Target: large ribosomal subunit protein uL18, from Silvanigrellales.

Target sequence: MYRLINRKRIRQLRKMRFWRRRSSDLTKPRLCIFKSNRHIQAQVIDDVKGIVVACASSIEADMKSTGLRGKTMALKVGSLVAERAKNAGVSSVVFDRNGFTYHGRVQVLADSAREAGLQF

Starting minibinder sequence: SPQEEFLEVYKESLKGASTLEDYSFLLETFENGEGYQIQGLEYGYSEEEKKKYLEKLEKIRKEIKENLEKKAQ

Backbone model:
């Protein structure tokens, strides 16, 4: 109970910090991360138009059928969301950790997205 | 369109999902993206197109919630 409550509060504080820093330039879409113990998803969001430009999830049937897990799956999700974003005309983003620490699967996803051509 | 691609990600994810954690994760991520997809309907969508898209969103939301409730029993 205590550790779960503390982790939720710490994540919420990081989310608020991100939004305070972003305040003046919303022209770049943001690559926003969601994760759970078993899954990871990335959404590329254009806050000006109010649209999710591209999305990729480890739960998609084609992704899940690969049998990949952990960091290897995060690498594939990062590559896929970057490909989808570029196909939609987006090449430059702001990375939004969504309150998660930049490490582990989150870092692997980000590195993979950069290698696939997203600039951030 | 980005709106239709968003729906396709969740249709494919519902095919892959099987556990309580899966559906809980789908609901969280769907609710985040859904708000943006609704905002985006203010750009270039007729009222008929908006209504049809909102119906598609609601269908997916219902399916996620129904599966979440079944797994929570």

All structures and binding effects described here were predicted by computation, and none was measured in an experiment.

## Q3N and A17L

Binder Q3, in helix 1, rested against target I51, while loop residue A17 only grazed target I59 and K64. The main point about this pair was that it greatly weakened the predicted interaction, so the starting design remained the baseline. L17 settled against I59, but the shorter N3 hardly reached I51, and binder E12 lost its contacts with target E60 and A61. Either replacement could have been responsible.

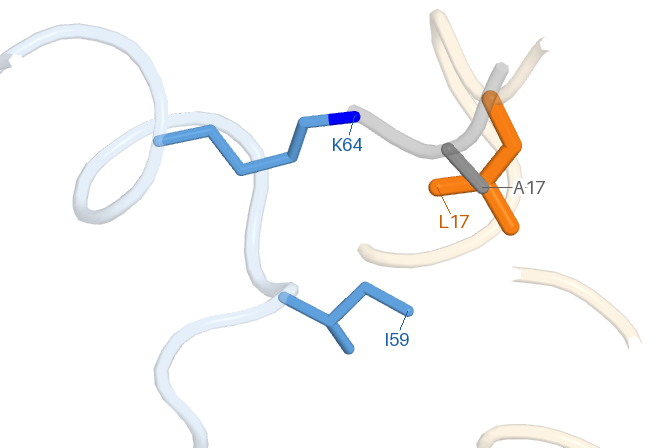
A17L beside target I59 and K64, with the old side chain in gray, the new one in orange and target residues in blue. In every panel, a dashed line is a polar contact in that particular model; the description keeps to bonds found in a majority of the models.

## F25Y and Q37F

In binder helix 2, F25 lay against target F34, K35, S36, H39, I40, Q41 and I59, while Q37 touched target V52 and hydrogen-bonded to its backbone. This mutant was dropped, with far worse predicted binding. It could not be placed reliably on the target. The tyrosine hydroxyl may have crowded a snug site, and phenylalanine cannot make glutamine's side-chain hydrogen bond, but the effects were not separable.

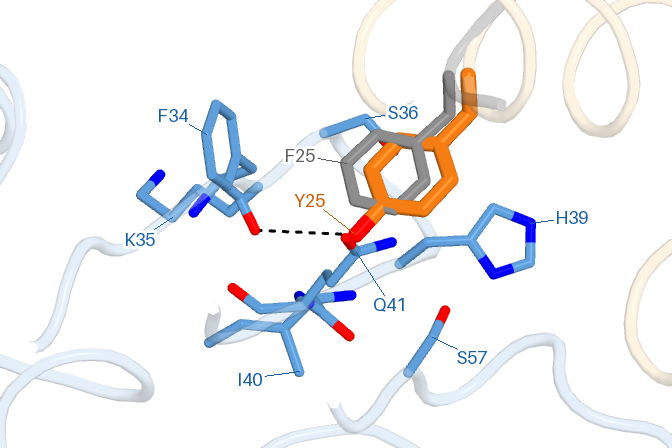
F25Y among target F34, K35, S36, H39, I40, Q41 and S57.

## V9R and L26F

Binder V9 sat against target C55 and E60, and binder L26 against target I59. Carrying V9R and L26F, the modelled complex appeared much less stable than the baseline. R9 formed a salt bridge with E60 but left C55 and came near the positive target R84. F26 still touched I59, while binder P2 and Q3 lost their target contacts. The bulkier side chains may have displaced the start of helix 1.

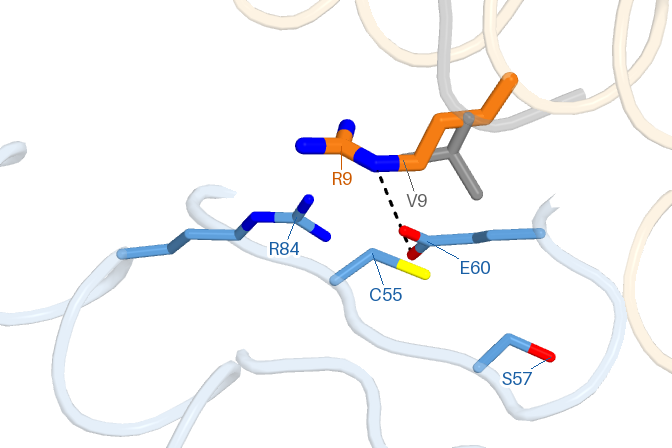
V9R with target C55, S57, E60 and R84.

## G16D

Binder G16, at the end of helix 1, hydrogen-bonded through its backbone to target K64. Following G16D, the binder was expected to bind less tightly than the baseline. D16 kept that bond and added contact with target A61, so the contacts did not explain the loss. Glycine's flexible backbone may have suited the turn out of the helix.

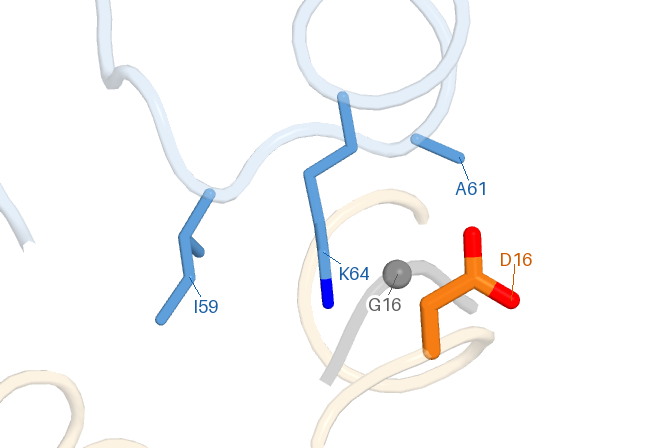
G16D near target I59, A61 and K64.

## E5I

Binder E5, in helix 1, only brushed target V53. In the E5I mutant, the binder's predicted hold on the target was weaker. I5 made no lasting contact with the target. A plausible cost was leaving a hydrophobic side chain exposed where glutamate had suited the solvent.

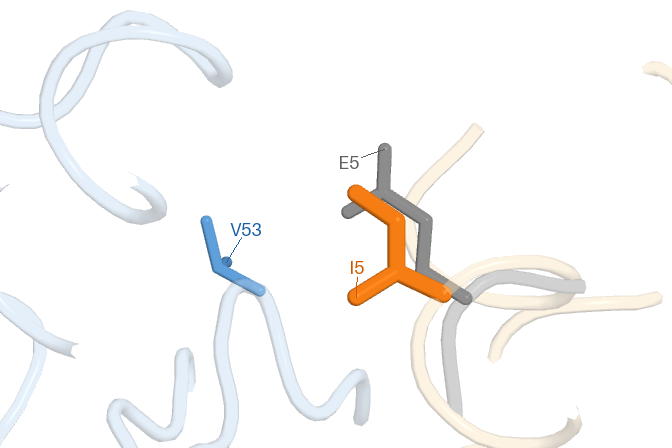
E5I next to target V53.

## G35K

Binder G35, in helix 2, had no consistent contact with the target. The thing to know about G35K was that it strengthened the predicted interaction, and this mutant became the baseline. The lysine did not engage the target either, so no direct contact explained the gain. It may have steadied the helix, since lysine favors helical structure much more than glycine does.

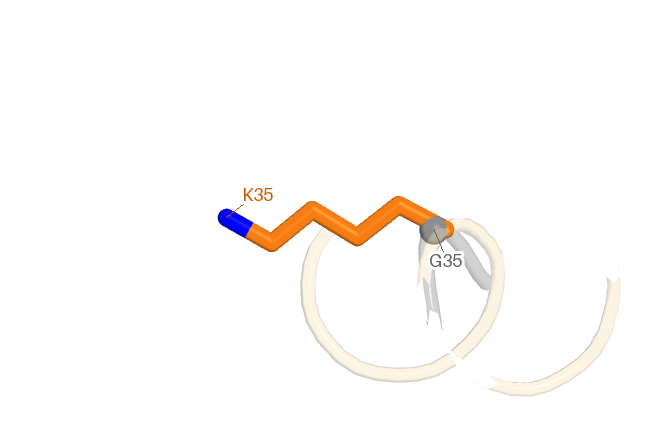
G35K, with no target residue close enough to be drawn.

## F6E

The ring of binder F6, in helix 1, leaned on target V52. The F6E mutant was discarded, as its computed binding was far worse. E6 still touched V52, but binder Y10 lost its hydrogen bond to target Q41, and binder L26 and Q37 lost their packing against target I59 and V52, respectively. A charge in place of the ring probably disturbed hydrophobic packing that positioned both helices.

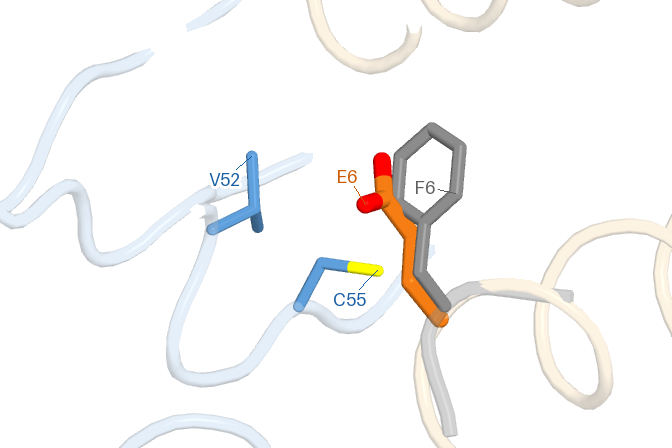
F6E with target V52 and C55.

## G33Q

Binder G33, in helix 2, lay just within reach of target Q43 and V52. With G33Q, the predicted complex looked far less stable than the baseline. Q33 pressed against both residues, but binder T29 and N32 lost their hydrogen bonds to Q43, and binder Y36 came off V52. Having no side chain here probably let the helix lie close to the target's strands.

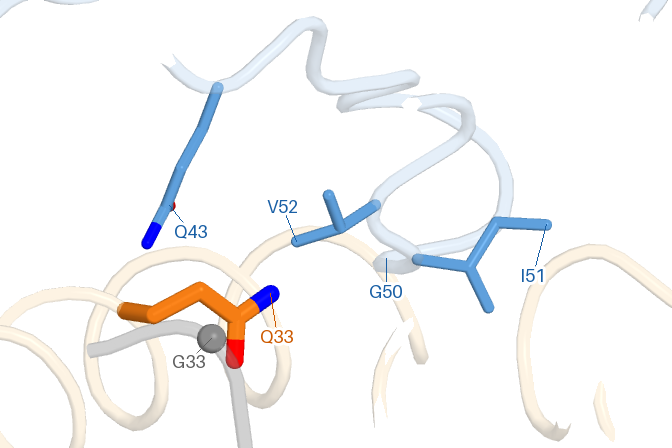
G33Q facing target Q43, G50, I51 and V52.

## Y10N and F25L

Binder Y10 hydrogen-bonded to target Q41, and binder F25 filled the broad site around target F34, H39 and I59. After both replacements, the binder was predicted to bind less tightly. N10 had no stable target contact, and L25 kept target F34, K35, H39 and I59 but lost S36, I40 and Q41. Both side chains were probably too small, and a new hydrogen bond from binder S18 to target K64 did not make up the difference.

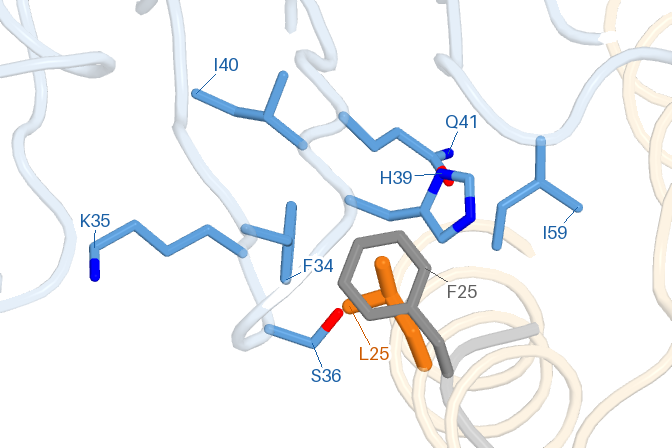
F25L among target F34, K35, S36, H39, I40, Q41 and I59.

## F25W and Q37Y

Binder F25 occupied that same site, and binder Q37 bonded to the backbone of target V52. With tryptophan and tyrosine in their places, the modelled grip on the target was much weaker. W25 touched the same residues as phenylalanine, whereas Y37 lost V52 and only skimmed target G50. The missing backbone bond was a likely cause, though the larger W25 may have contributed, since nearby contacts with target R38 and I59 were rearranged.

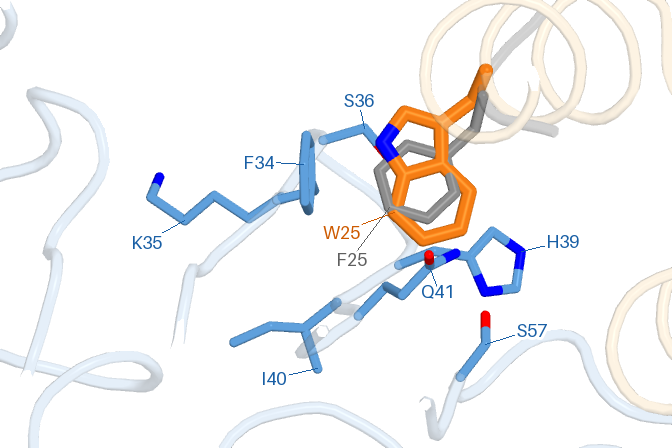
F25W among target F34, K35, S36, H39, I40, Q41 and S57.

## V9K

Binder V9, which touched target C55 and E60, was replaced alone this time. The key finding for V9K was a large weakening of the predicted interaction. K9 kept only C55, and binder E12, S13 and T29 lost interactions with target A61, I59 and Q41, respectively. Together with the mutant containing V9R, this suggested that the site suited a compact nonpolar residue better than a long positive one, despite the acidic E60 nearby.

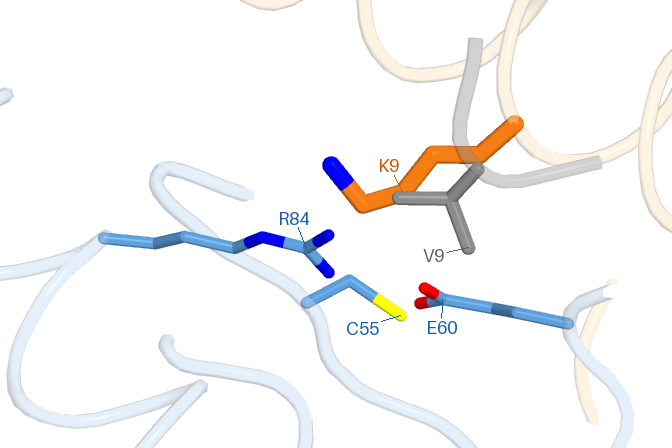
V9K with target C55, E60 and R84.

## A17H

Binder A17 made only glancing contact with target I59 and K64. The A17H mutant was set aside, with worse predicted binding. H17 lay against both and hydrogen-bonded to K64, but binder G16 lost its hydrogen bond to that lysine and binder D22 its salt bridge. Histidine may have traded a good arrangement around K64 for a poorer one.

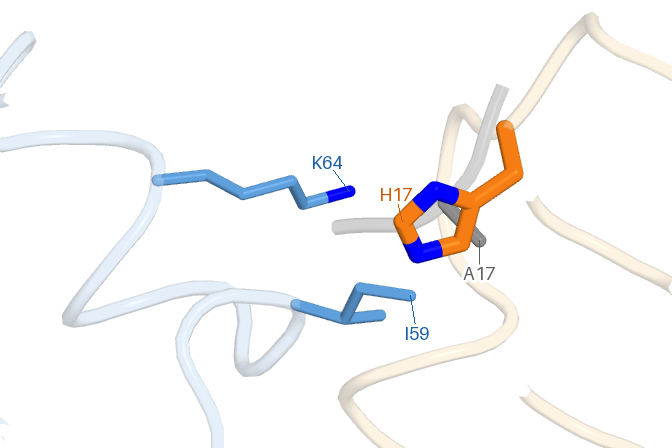
A17H beside target I59 and K64.

## T29D and N32D

Binder T29 and N32 both touched target F34 and hydrogen-bonded to target Q43, T29 through its backbone. T29 also bonded to target Q41. Carrying the two aspartates, the computed complex appeared far less stable than the baseline. No dependable binding geometry emerged, so the new contacts were unknown. Burying neighboring negative charges against an aromatic ring and neutral amides was probably costly.

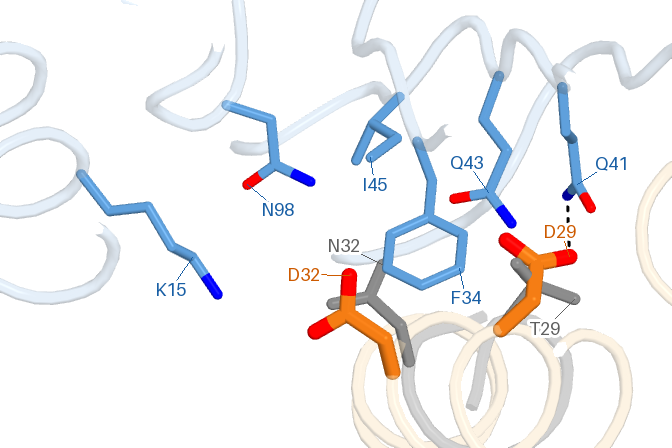
T29D and N32D with target K15, F34, Q41, Q43, I45 and N98.

## E12K and S24E

Binder E12 touched target E60, shared a backbone hydrogen bond with target A61 and sat near the similarly charged target D62. Binder S24 had no regular partner on the target. Following E12K and S24E, the binder was predicted to bind more tightly, and both joined G35K in the baseline. K12 kept the E60 and A61 contacts, while E24 stayed off the target. Relief of repulsion from D62 may have helped, but K12 now lay near the positive target R84, and neither replacement was tested alone.

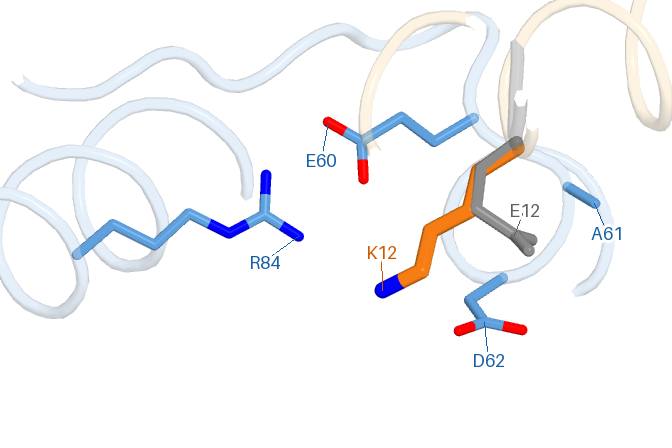
E12K near target E60, A61, D62 and R84.

## Q3R

Binder Q3 rested on target I51. In the Q3R mutant, the predicted hold on the target was stronger, and the replacement was added to the baseline. R3 kept I51 and hydrogen-bonded to the backbone of target G50. Binder Q39 gained a bond to the backbone of target D47, although binder Y36 slipped off target G50 and V52. Arginine's reach probably helped secure this edge of the interface, where the short N3 had earlier made little contact.

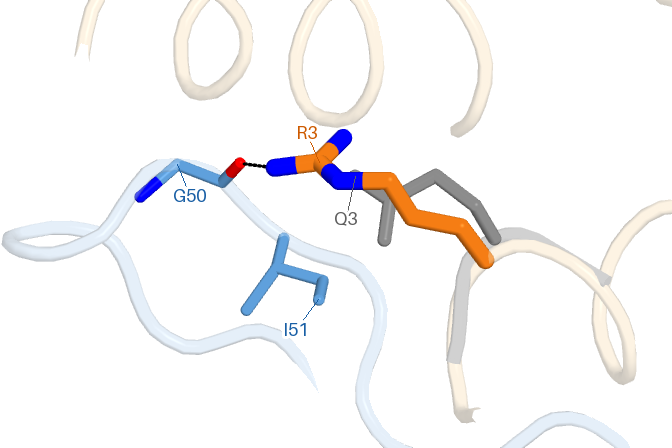
Q3R beside target G50 and I51.

## N32S

Binder N32 touched target F34 and hydrogen-bonded to target Q43. The point to note about N32S was that it left the predicted interaction about the same, and it was not adopted. S32 kept F34 but lost the bond, and binder Q39 lost its contacts with target D47 and G50. These interactions apparently contributed little on balance.

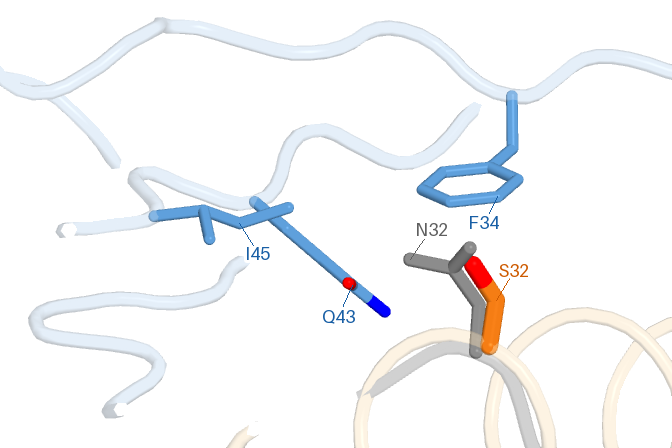
N32S with target F34, Q43 and I45.

## S18A and Q37L

Binder loop residue S18 scarcely touched target K64, while binder Q37 lay against target I51 and V52 and bonded to the V52 backbone. This mutant was dropped for far worse predicted binding, and its position on the target was uncertain. Leucine is close to glutamine in size but lacks its amide, which again pointed to the backbone bond, though a role for S18A could not be excluded.

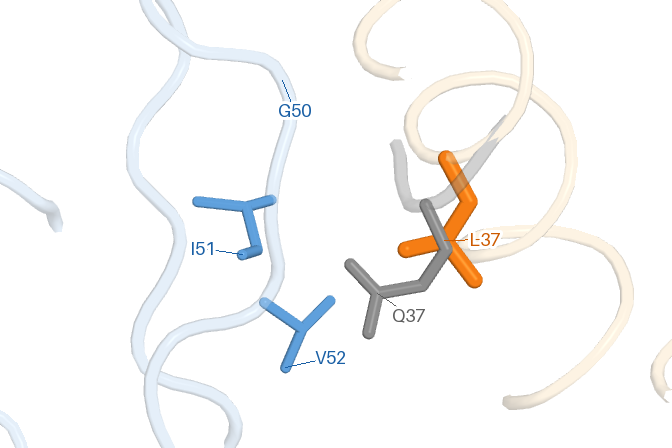
Q37L laid onto the earlier design's pose, with target G50, I51 and V52.

## E21V

Binder E21, early in helix 2, lay against target R38 and formed a salt bridge with it. Carrying E21V, the modelled complex appeared about as stable as the baseline, which was retained. V21 only grazed target R38 and H39. The salt bridge apparently added little, as is common for charge pairs exposed to water.

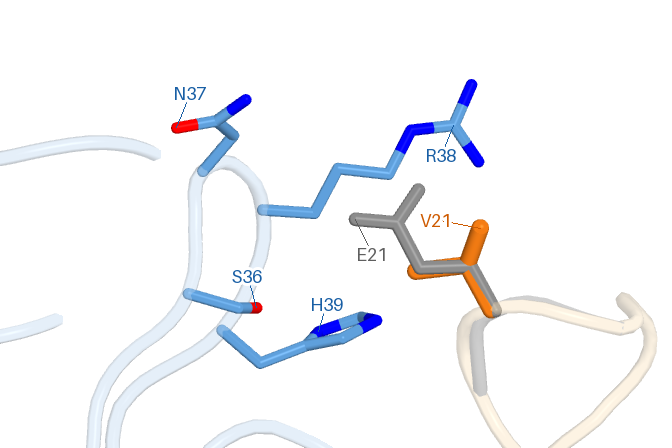
E21V near target S36, N37, R38 and H39.

## Final design and target preferences

The best design carried Q3R, E12K, S24E and G35K. It was predicted to bind far better than the starting design, and its interface was modelled with confidence.

Final sequence: SPREEFLEVYKKSLKGASTLEDYEFLLETFENGEKYQIQGLEYGYSEEEKKKYLEKLEKIRKEIKENLEKKAQ

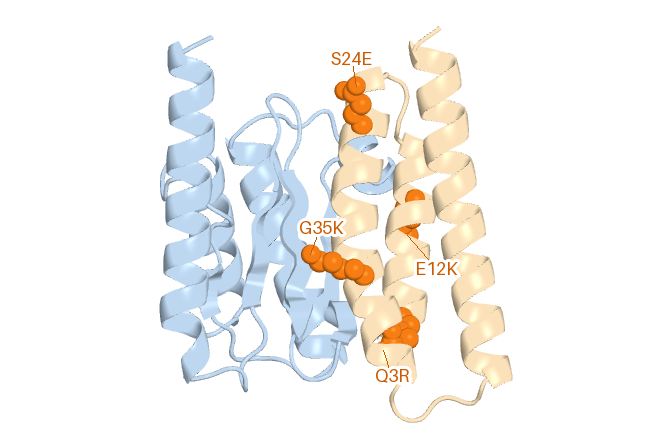
The whole final complex, with the target in pale blue, the binder in pale orange and side chains that differ from the start as orange spheres.

On binder helix 2, the predictions favored phenylalanine at 25 for the site around target F34, H39 and I59, threonine at 29 for target Q41 and Q43, and glutamine at 37 for the backbone of target V52. These positions were only changed alongside another, so their individual importance was inferred. Single replacements supported glycine at binder position 33, close to the target, and a helix-forming lysine at 35, away from it. Binder positions 21 and 32 tolerated valine and serine, respectively.

On binder helix 1, the predictions favored a long hydrogen-bond donor at 3 to reach target G50, a hydrophobic ring at 6 against target V52, and a compact nonpolar residue at 9 against target C55. Binder K12 was favored together with E24. The predictions argued against charges at binder positions 6 and 9, isoleucine at 5, aspartate at 16, bulk at 17, paired aspartates at 29 and 32, and giving up the amide at 37.